# Designing a minibinder for HypC, swap by swap

The target is HypC, a [NiFe] hydrogenase maturation protein from Thermococcus.

Target sequence: MALMLAGRVVEVRDGKAIVDVDGQLREAKLDFVRNVKPGDYVKIYYGIVLEKVTREEAEETLARCSYHRSSKLELTFTVSNLKF

Starting binder: SGQEKLERFKVVLREKLEEALGKAKSPAERLSFIDVAKALLRSAERAVKEGEHVDRYLAIANPVMEEMAA

Computed backbone of the complex, before any changes:
């Protein structure tokens, strides 16, 4: 999985979430984030839920495949902007 | 200590993010890698601040970081 995905949790079972990502159900592990419930919105990478987000942020994450907005943000990013 | 583990994790995370950004094929991939790095950093910092099992969080974060850079 090369991209961060986002979606709405529809079921939680056995330490995993079933997430509706743009109409497709995907399974993701909950080892990293606690207290995930059906109805929550999450970001997923490498089959793992990385964080809970708002609905608006989940929609923005999916829209990142849009070239226009992603290109602008990339042009201004440097690694030094992270507080390493 | 947890703080020492966090600092070592940050060094590796920065290296892996730079590696991933150097291989990224699209603006969407670069933004995804940046988001992954931010999420991993926030969670590691929270684990240290709250006194949680830092080793557990890093063990989960390390494979994610390696996948990002692969």
């Amino acid at each position: 999985m090369a991209l961060m995905l986002a979606g709405r949790v529809v079921e939680v079972r056995d330490g995993k979430a079933i997430v509706d990502v743009d109409g497709q159900l995907r399974e993701a592990k909950l080892d990293f984030v606690r207290n995930v419930k059906p109805g929550d919105y999450v970001k997923i990478y490498y089959g793992i839920v990385l964080e809970k987000v708002t609905r608006e942020e989940a929609e923005e994450t999916l829209a990142r495949c849009s070239y226009h907005r992603s290109s602008k943000l990339e042009l201004t990013f440097t690694v030094s902007n992270l507080k390493f | 200590s947890g703080q020492e583990k966090l600092e070592r994790f940050k060094v590796v995370l920065r290296e892996k993010l730079e590696e991933a950004l150097g291989k990224a094929k699209s603006p969407a991939e670069r933004l995804s890698f940046i988001d992954v790095a931010k999420a991993l950093l926030r969670s590691a910092e929270r684990a240290v601040k709250e006194g949680e099992h830092v080793d557990r969080y890093l063990a989960i974060a390390n494979p994610v970081m390696e996948e990002m850079a692969a």

Every structure and binding effect described here is computed, not measured.

## The middle of helix 2 and the face of helix 3

The binder's K38, in helix 2, rests against target L82. What does K38R do to the starting design?

Prediction: The variant ranks better and becomes the parent sequence, the basis for further swaps and comparisons. Arginine keeps the L82 contact and adds a salt bridge to target E51, which probably outweighs sitting near the target's positive K43.

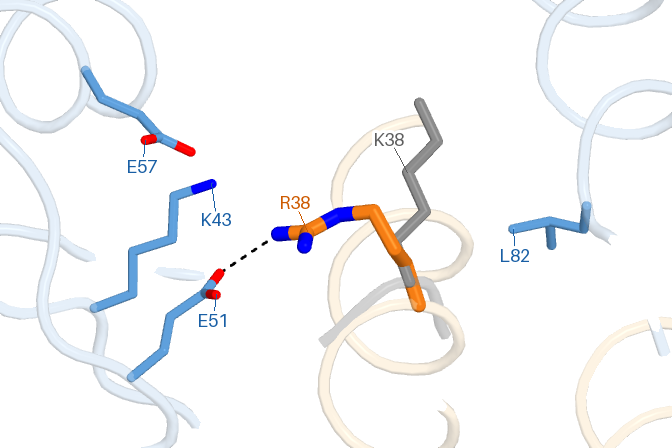
K38R, with the old side chain in gray, the new one in orange, and target K43, E51, E57 and L82 in blue. Here and below, any dashes link polar atoms that lie close in one sampled model; only those that persist from model to model count as bonds in the text.

In helix 3, binder A61 touches target F32, and binder V64 touches target Y45. How does A61M+V64I fare?

Prediction: The pair is superior by the score, and both swaps carry forward. M61 stays against F32, while I64 reaches target I48 as well as Y45. Larger nonpolar side chains may fill this hydrophobic patch more fully, though neither swap can be credited alone.

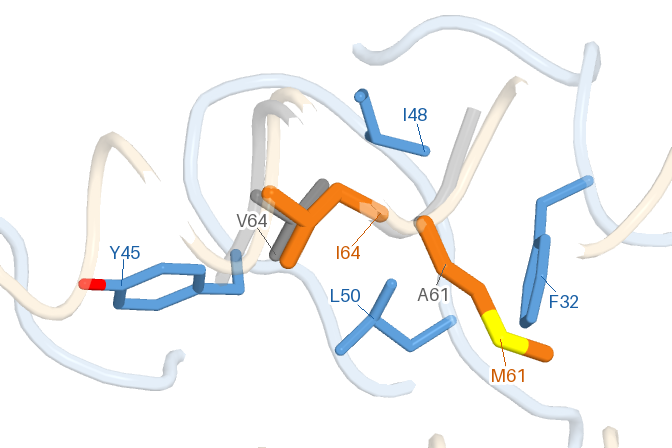
A61M+V64I beside target F32, Y45, I48 and L50.

Binder A37, in helix 2, only grazes target L82. What happens with A37L?

Prediction: It ranks far worse, so alanine stays. Leucine finds no lasting partner, and the binder's L17 and L31 lose contacts with target F84 and E74, respectively. The extra bulk may disturb the binder's own packing.

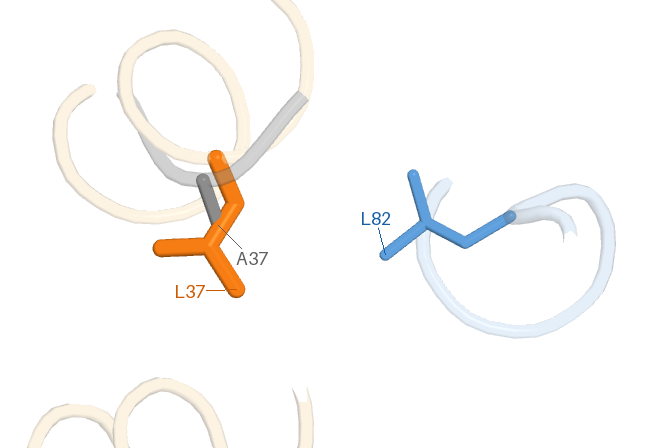
A37L with target L82.

Binder R56, in helix 3, hydrogen-bonds to the backbone of target D31. How does R56S compare?

Prediction: The two rank about level, and the parent sequence is unchanged. Serine makes no regular contact with the target, while binder R42 gains a salt bridge to target E51. The hydrogen bond seems either dispensable or offset by that gain.

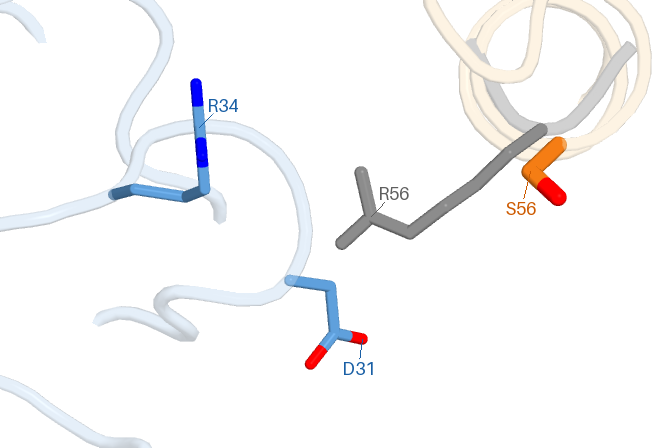
R56S with target D31 and R34.

Binder R38 pairs with target E51, leans on L82 and lies near K43. What comes of the reversal, R38K?

Prediction: Lysine is inferior by the score, so R38 remains. The L82 contact survives but the salt bridge goes. Together with the first round, this suggests that arginine's longer reach and broad charged tip suit E51.

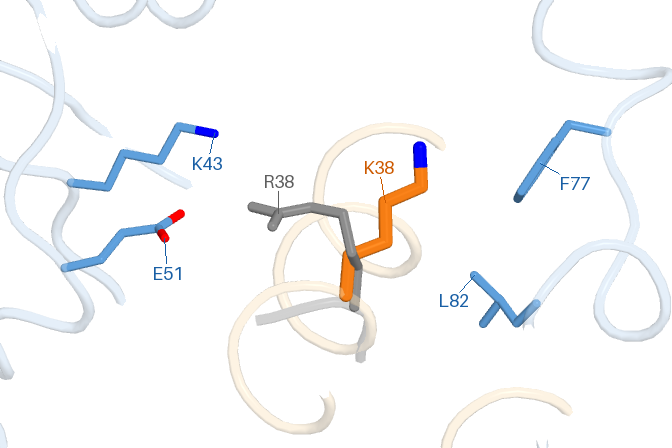
R38K among target K43, E51, F77 and L82.

Binder V36, in helix 2, sits against target M4 and Y45. Where does V36W land?

Prediction: It ranks far worse and is dropped. Tryptophan touches target L3 and Y45 and hydrogen-bonds to the latter, but gives up M4. Binder E29 and S32 also lose contacts with target L3, suggesting that the large ring props the surfaces apart.

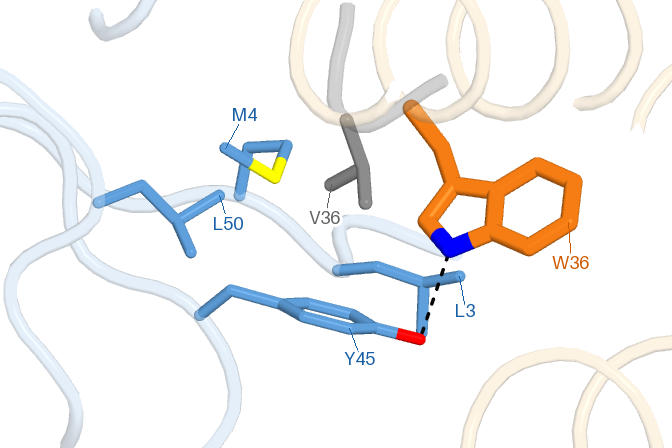
V36W with target L3, M4, Y45 and L50.

Binder A37 has just its faint contact with target L82. What does an aromatic swap, A37F, bring?

Prediction: The result is far inferior by the score, and A37 is retained. The ring reaches target L82 and F84, but binder L13 and L17 both lose F84. Since leucine also fares badly here, the position probably has room only for something small.

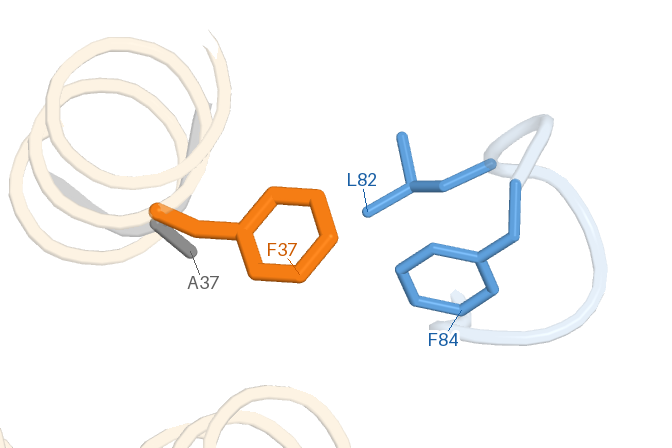
A37F beside target L82 and F84.

## The target's N-terminus and aromatic patch

Binder K23, in helix 1, has no consistent partner on the target. What is the effect of K23L?

Prediction: The ranking hardly moves, and the swap is not kept. Leucine meets target M1, but a contact with a potentially mobile chain end may be worth little.

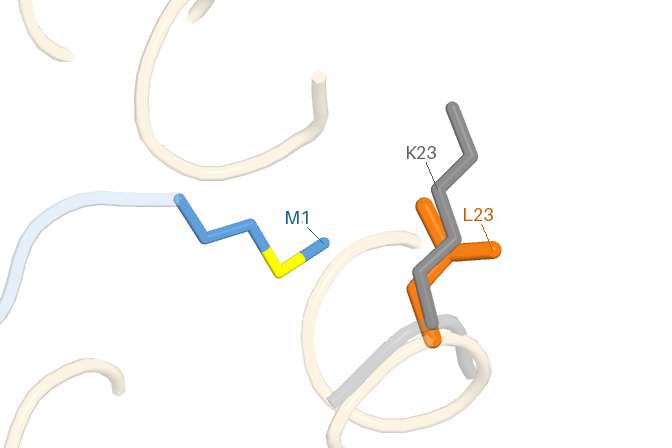
K23L with target M1.

Binder L40, in helix 2, lies against target F32. How does L40Y rank?

Prediction: Far worse than the parent sequence, which keeps leucine. Tyrosine touches both F32 and target L50, yet binder E67 and M68 lose contacts with target Y45. Making room for its larger, polar-tipped ring may shift helix 3.

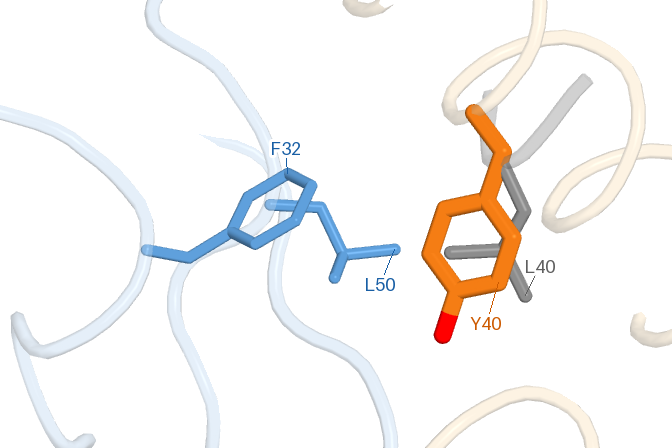
L40Y beside target F32 and L50.

Binder L17, in helix 1, touches target F84, while binder E67, in helix 3, meets target Y45 and Y46. What does L17V+E67Y do?

Prediction: It is roughly tied by the score, and neither swap is adopted. The shorter V17 only brushes target V79 and L82, whereas the binder's new Y67 adds target A2 to the existing contacts. A loss and a gain may cancel, or both may be unimportant.

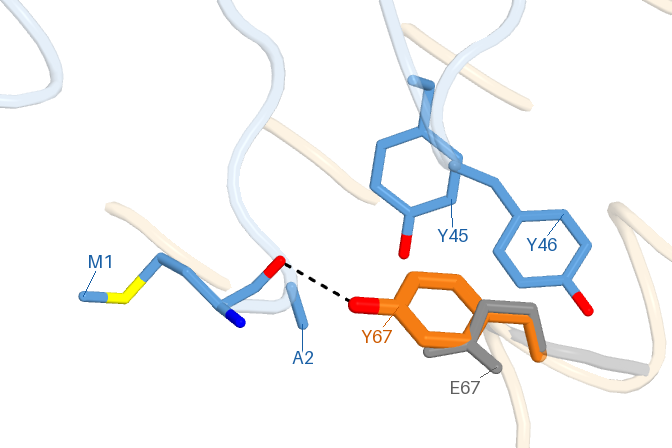
E67Y with target M1, A2, Y45 and Y46.

Binder R56 still donates its hydrogen bond to the backbone of target D31. What about R56P?

Prediction: Proline ranks far worse and is discarded. It makes only glancing contact with target F32. Serine gives up the same hydrogen bond at no clear cost, so the likely trouble is proline's rigid backbone, which lacks the amide hydrogen that helices use.

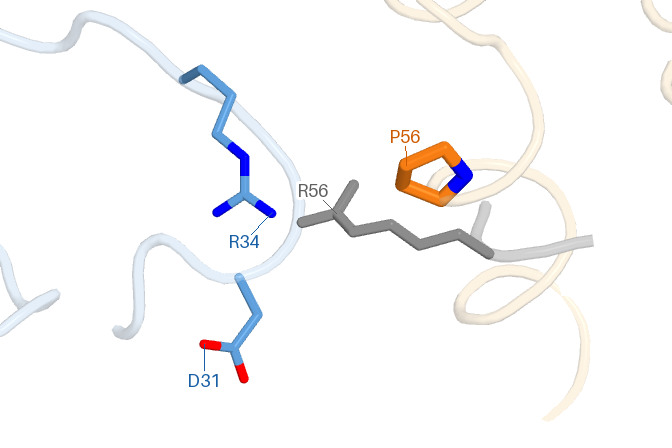
R56P with target D31 and R34.

## The start of helix 2 and the end of helix 3

Binder L31 lies against R64 and E74 in the target's helical region. How does L31Y compare?

Prediction: Tyrosine is superior by the score and joins the parent sequence. It keeps both partners, adds target F77 and hydrogen-bonds to the backbone of E74. A ring with a hydroxyl seems to suit this partly polar site, even though binder D35 loses its salt bridge to target R64.

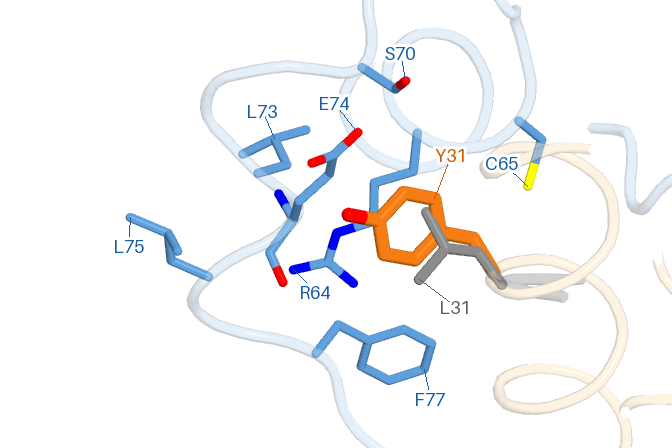
L31Y among target residues including R64, E74, L75 and F77.

Binder I64 nestles against target Y45 and I48. What follows from I64E?

Prediction: The design ranks far worse, so isoleucine stays. Glutamate holds no stable contact with the target, and the binder's E29 and F33 lose target L3 and M1, respectively. Burying a charge against this hydrophobic patch is probably too costly.

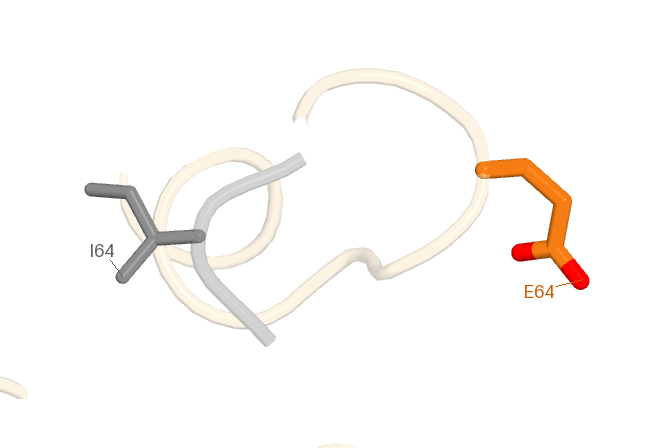
I64E, with the old binder overlaid on the new pose and no target residue near enough to draw.

Binder M61 touches target F32. What does M61L change?

Prediction: Leucine is far inferior by the score and is set aside. It still touches F32, although binder L40 no longer does. The contacts do not readily explain so large a drop; perhaps flexible methionine fits where branched leucine cannot.

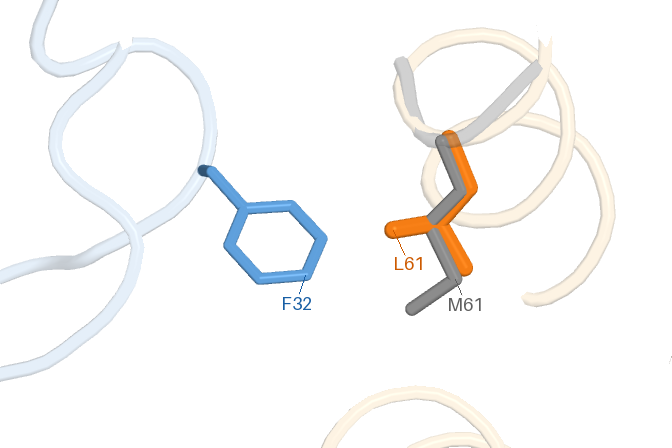
M61L beside target F32.

Binder Y31 engages target R64, E74 and F77, while binder S32 touches target L3 and M4 and hydrogen-bonds to the M4 backbone. How does Y31R+S32D fare?

Prediction: It ranks far worse, and both swaps are rejected. R31 keeps only target R64, placing two positive charges together. The binder's D32 hydrogen-bonds to the backbone of L3 and M4. Repulsion and the lost tyrosine contacts are plausible causes, but this round cannot separate the swaps.

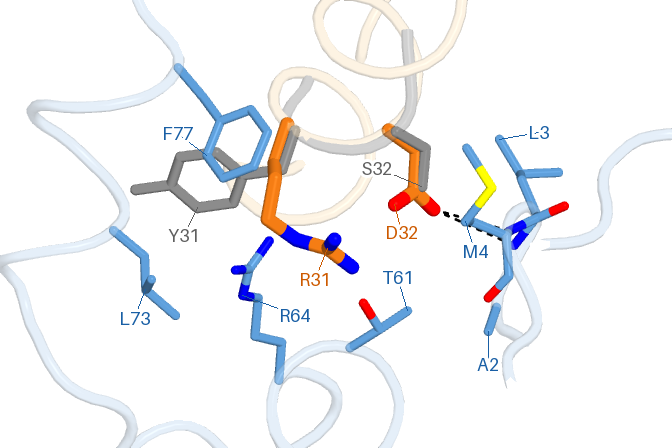
Y31R+S32D with target residues including L3, M4, R64 and F77.

Binder M68 rests on target Y45. Where does M68Y stand?

Prediction: By the score it is far inferior, so methionine remains. Tyrosine still meets Y45, but distant contacts disappear, including binder A28 with target C65. The stiffer ring may alter how the whole binder sits.

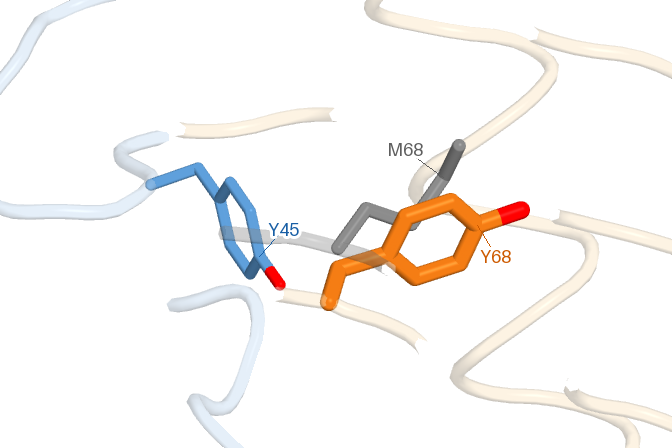
M68Y beside target Y45.

Binder L17 contacts target F84, and binder I64 contacts target Y45 and I48. What is the result of L17F+I64L?

Prediction: The pair ranks far worse and is not carried on. F17 adds target V79 and L82, and binder L64 adds target Y46, while binder I34 loses target F77. Either new shape could unsettle nearby packing, but the contacts leave the cause unclear.

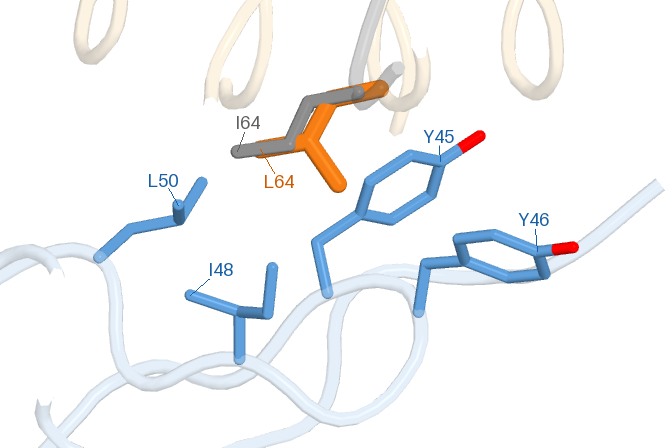
I64L with target Y45, Y46, I48 and L50.

## Both ends of helix 2

Binder S43 sits against target F32. What does S43I do?

Prediction: It ranks better and enters the parent sequence. Isoleucine spans target F32 and L50. Binder A39 and L40 also gain L50, although binder V36 loses it and L40 leaves F32. A nonpolar side chain likely covers this greasy surface better than small, polar serine.

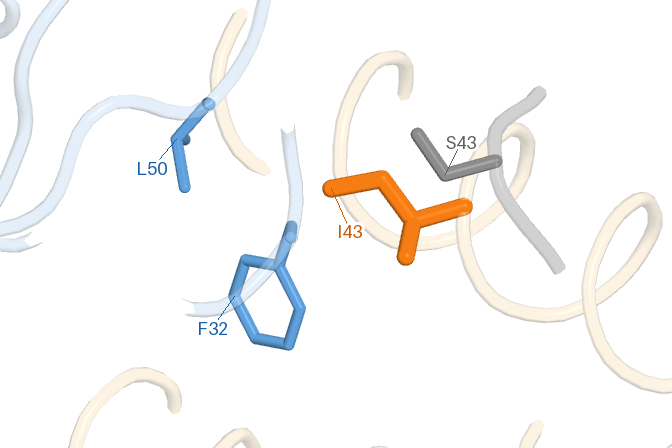
S43I beside target F32 and L50.

Binder E29 touches target L3, and binder L41 just skims target K83. How does E29K+L41I compare?

Prediction: It ranks about the same, and the parent sequence stands. K29 keeps the L3 contact, while I41 meets target F84. Charge at binder position 29 may matter little, though opposing effects could be hidden in the pair.

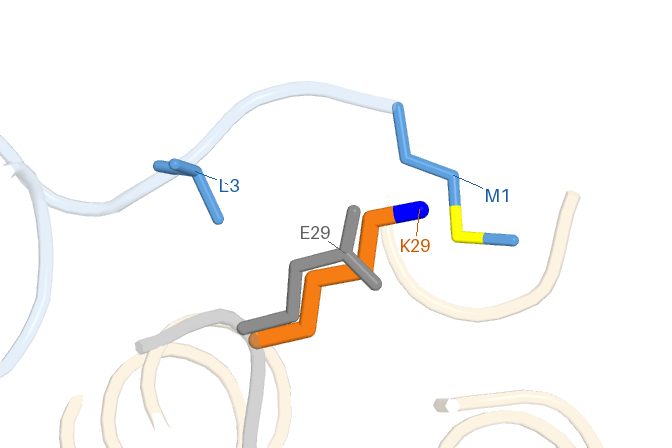
E29K with target M1 and L3.

## The whole interface

The best design of the series carries L31Y+K38R+S43I+A61M+V64I. It ranks far better than the start, and its interface is predicted with confidence.

Final binder: SGQEKLERFKVVLREKLEEALGKAKSPAERYSFIDVARALLRIAERAVKEGEHVDRYLAIMNPIMEEMAA

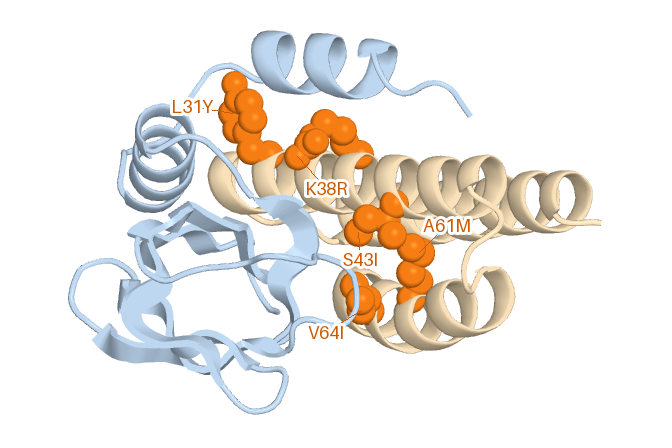
The final complex, with the target in pale blue, the binder in pale orange, and side chains that differ from the start as orange spheres.

The predictions favor well-fitted nonpolar side chains over the target's F32, Y45, I48 and L50. On the binder, that means isoleucine at 43 and the pairing of M61 with I64, supported by V36, L40 and M68. Shape appears to matter as much as hydrophobicity, since even M61L ranks far worse.

At the more polar sites, they favor arginine at binder position 38 to pair with target E51, and tyrosine at 31 to lie against target R64 and hydrogen-bond to E74. In the final model, binder D35 also forms salt bridges with target K43 and R64, binder S32 bonds to the backbone of target M4, and helix 1 cradles target F84, though no round isolates their value.

The choices to avoid for predicted binding, all on the binder, are bulk at 37, large rings at 36, 40 or 68, a negative charge at 64 and proline at 56. An added contact is no guarantee of a gain: the predictions favor side chains that match the local chemistry and fit the space available.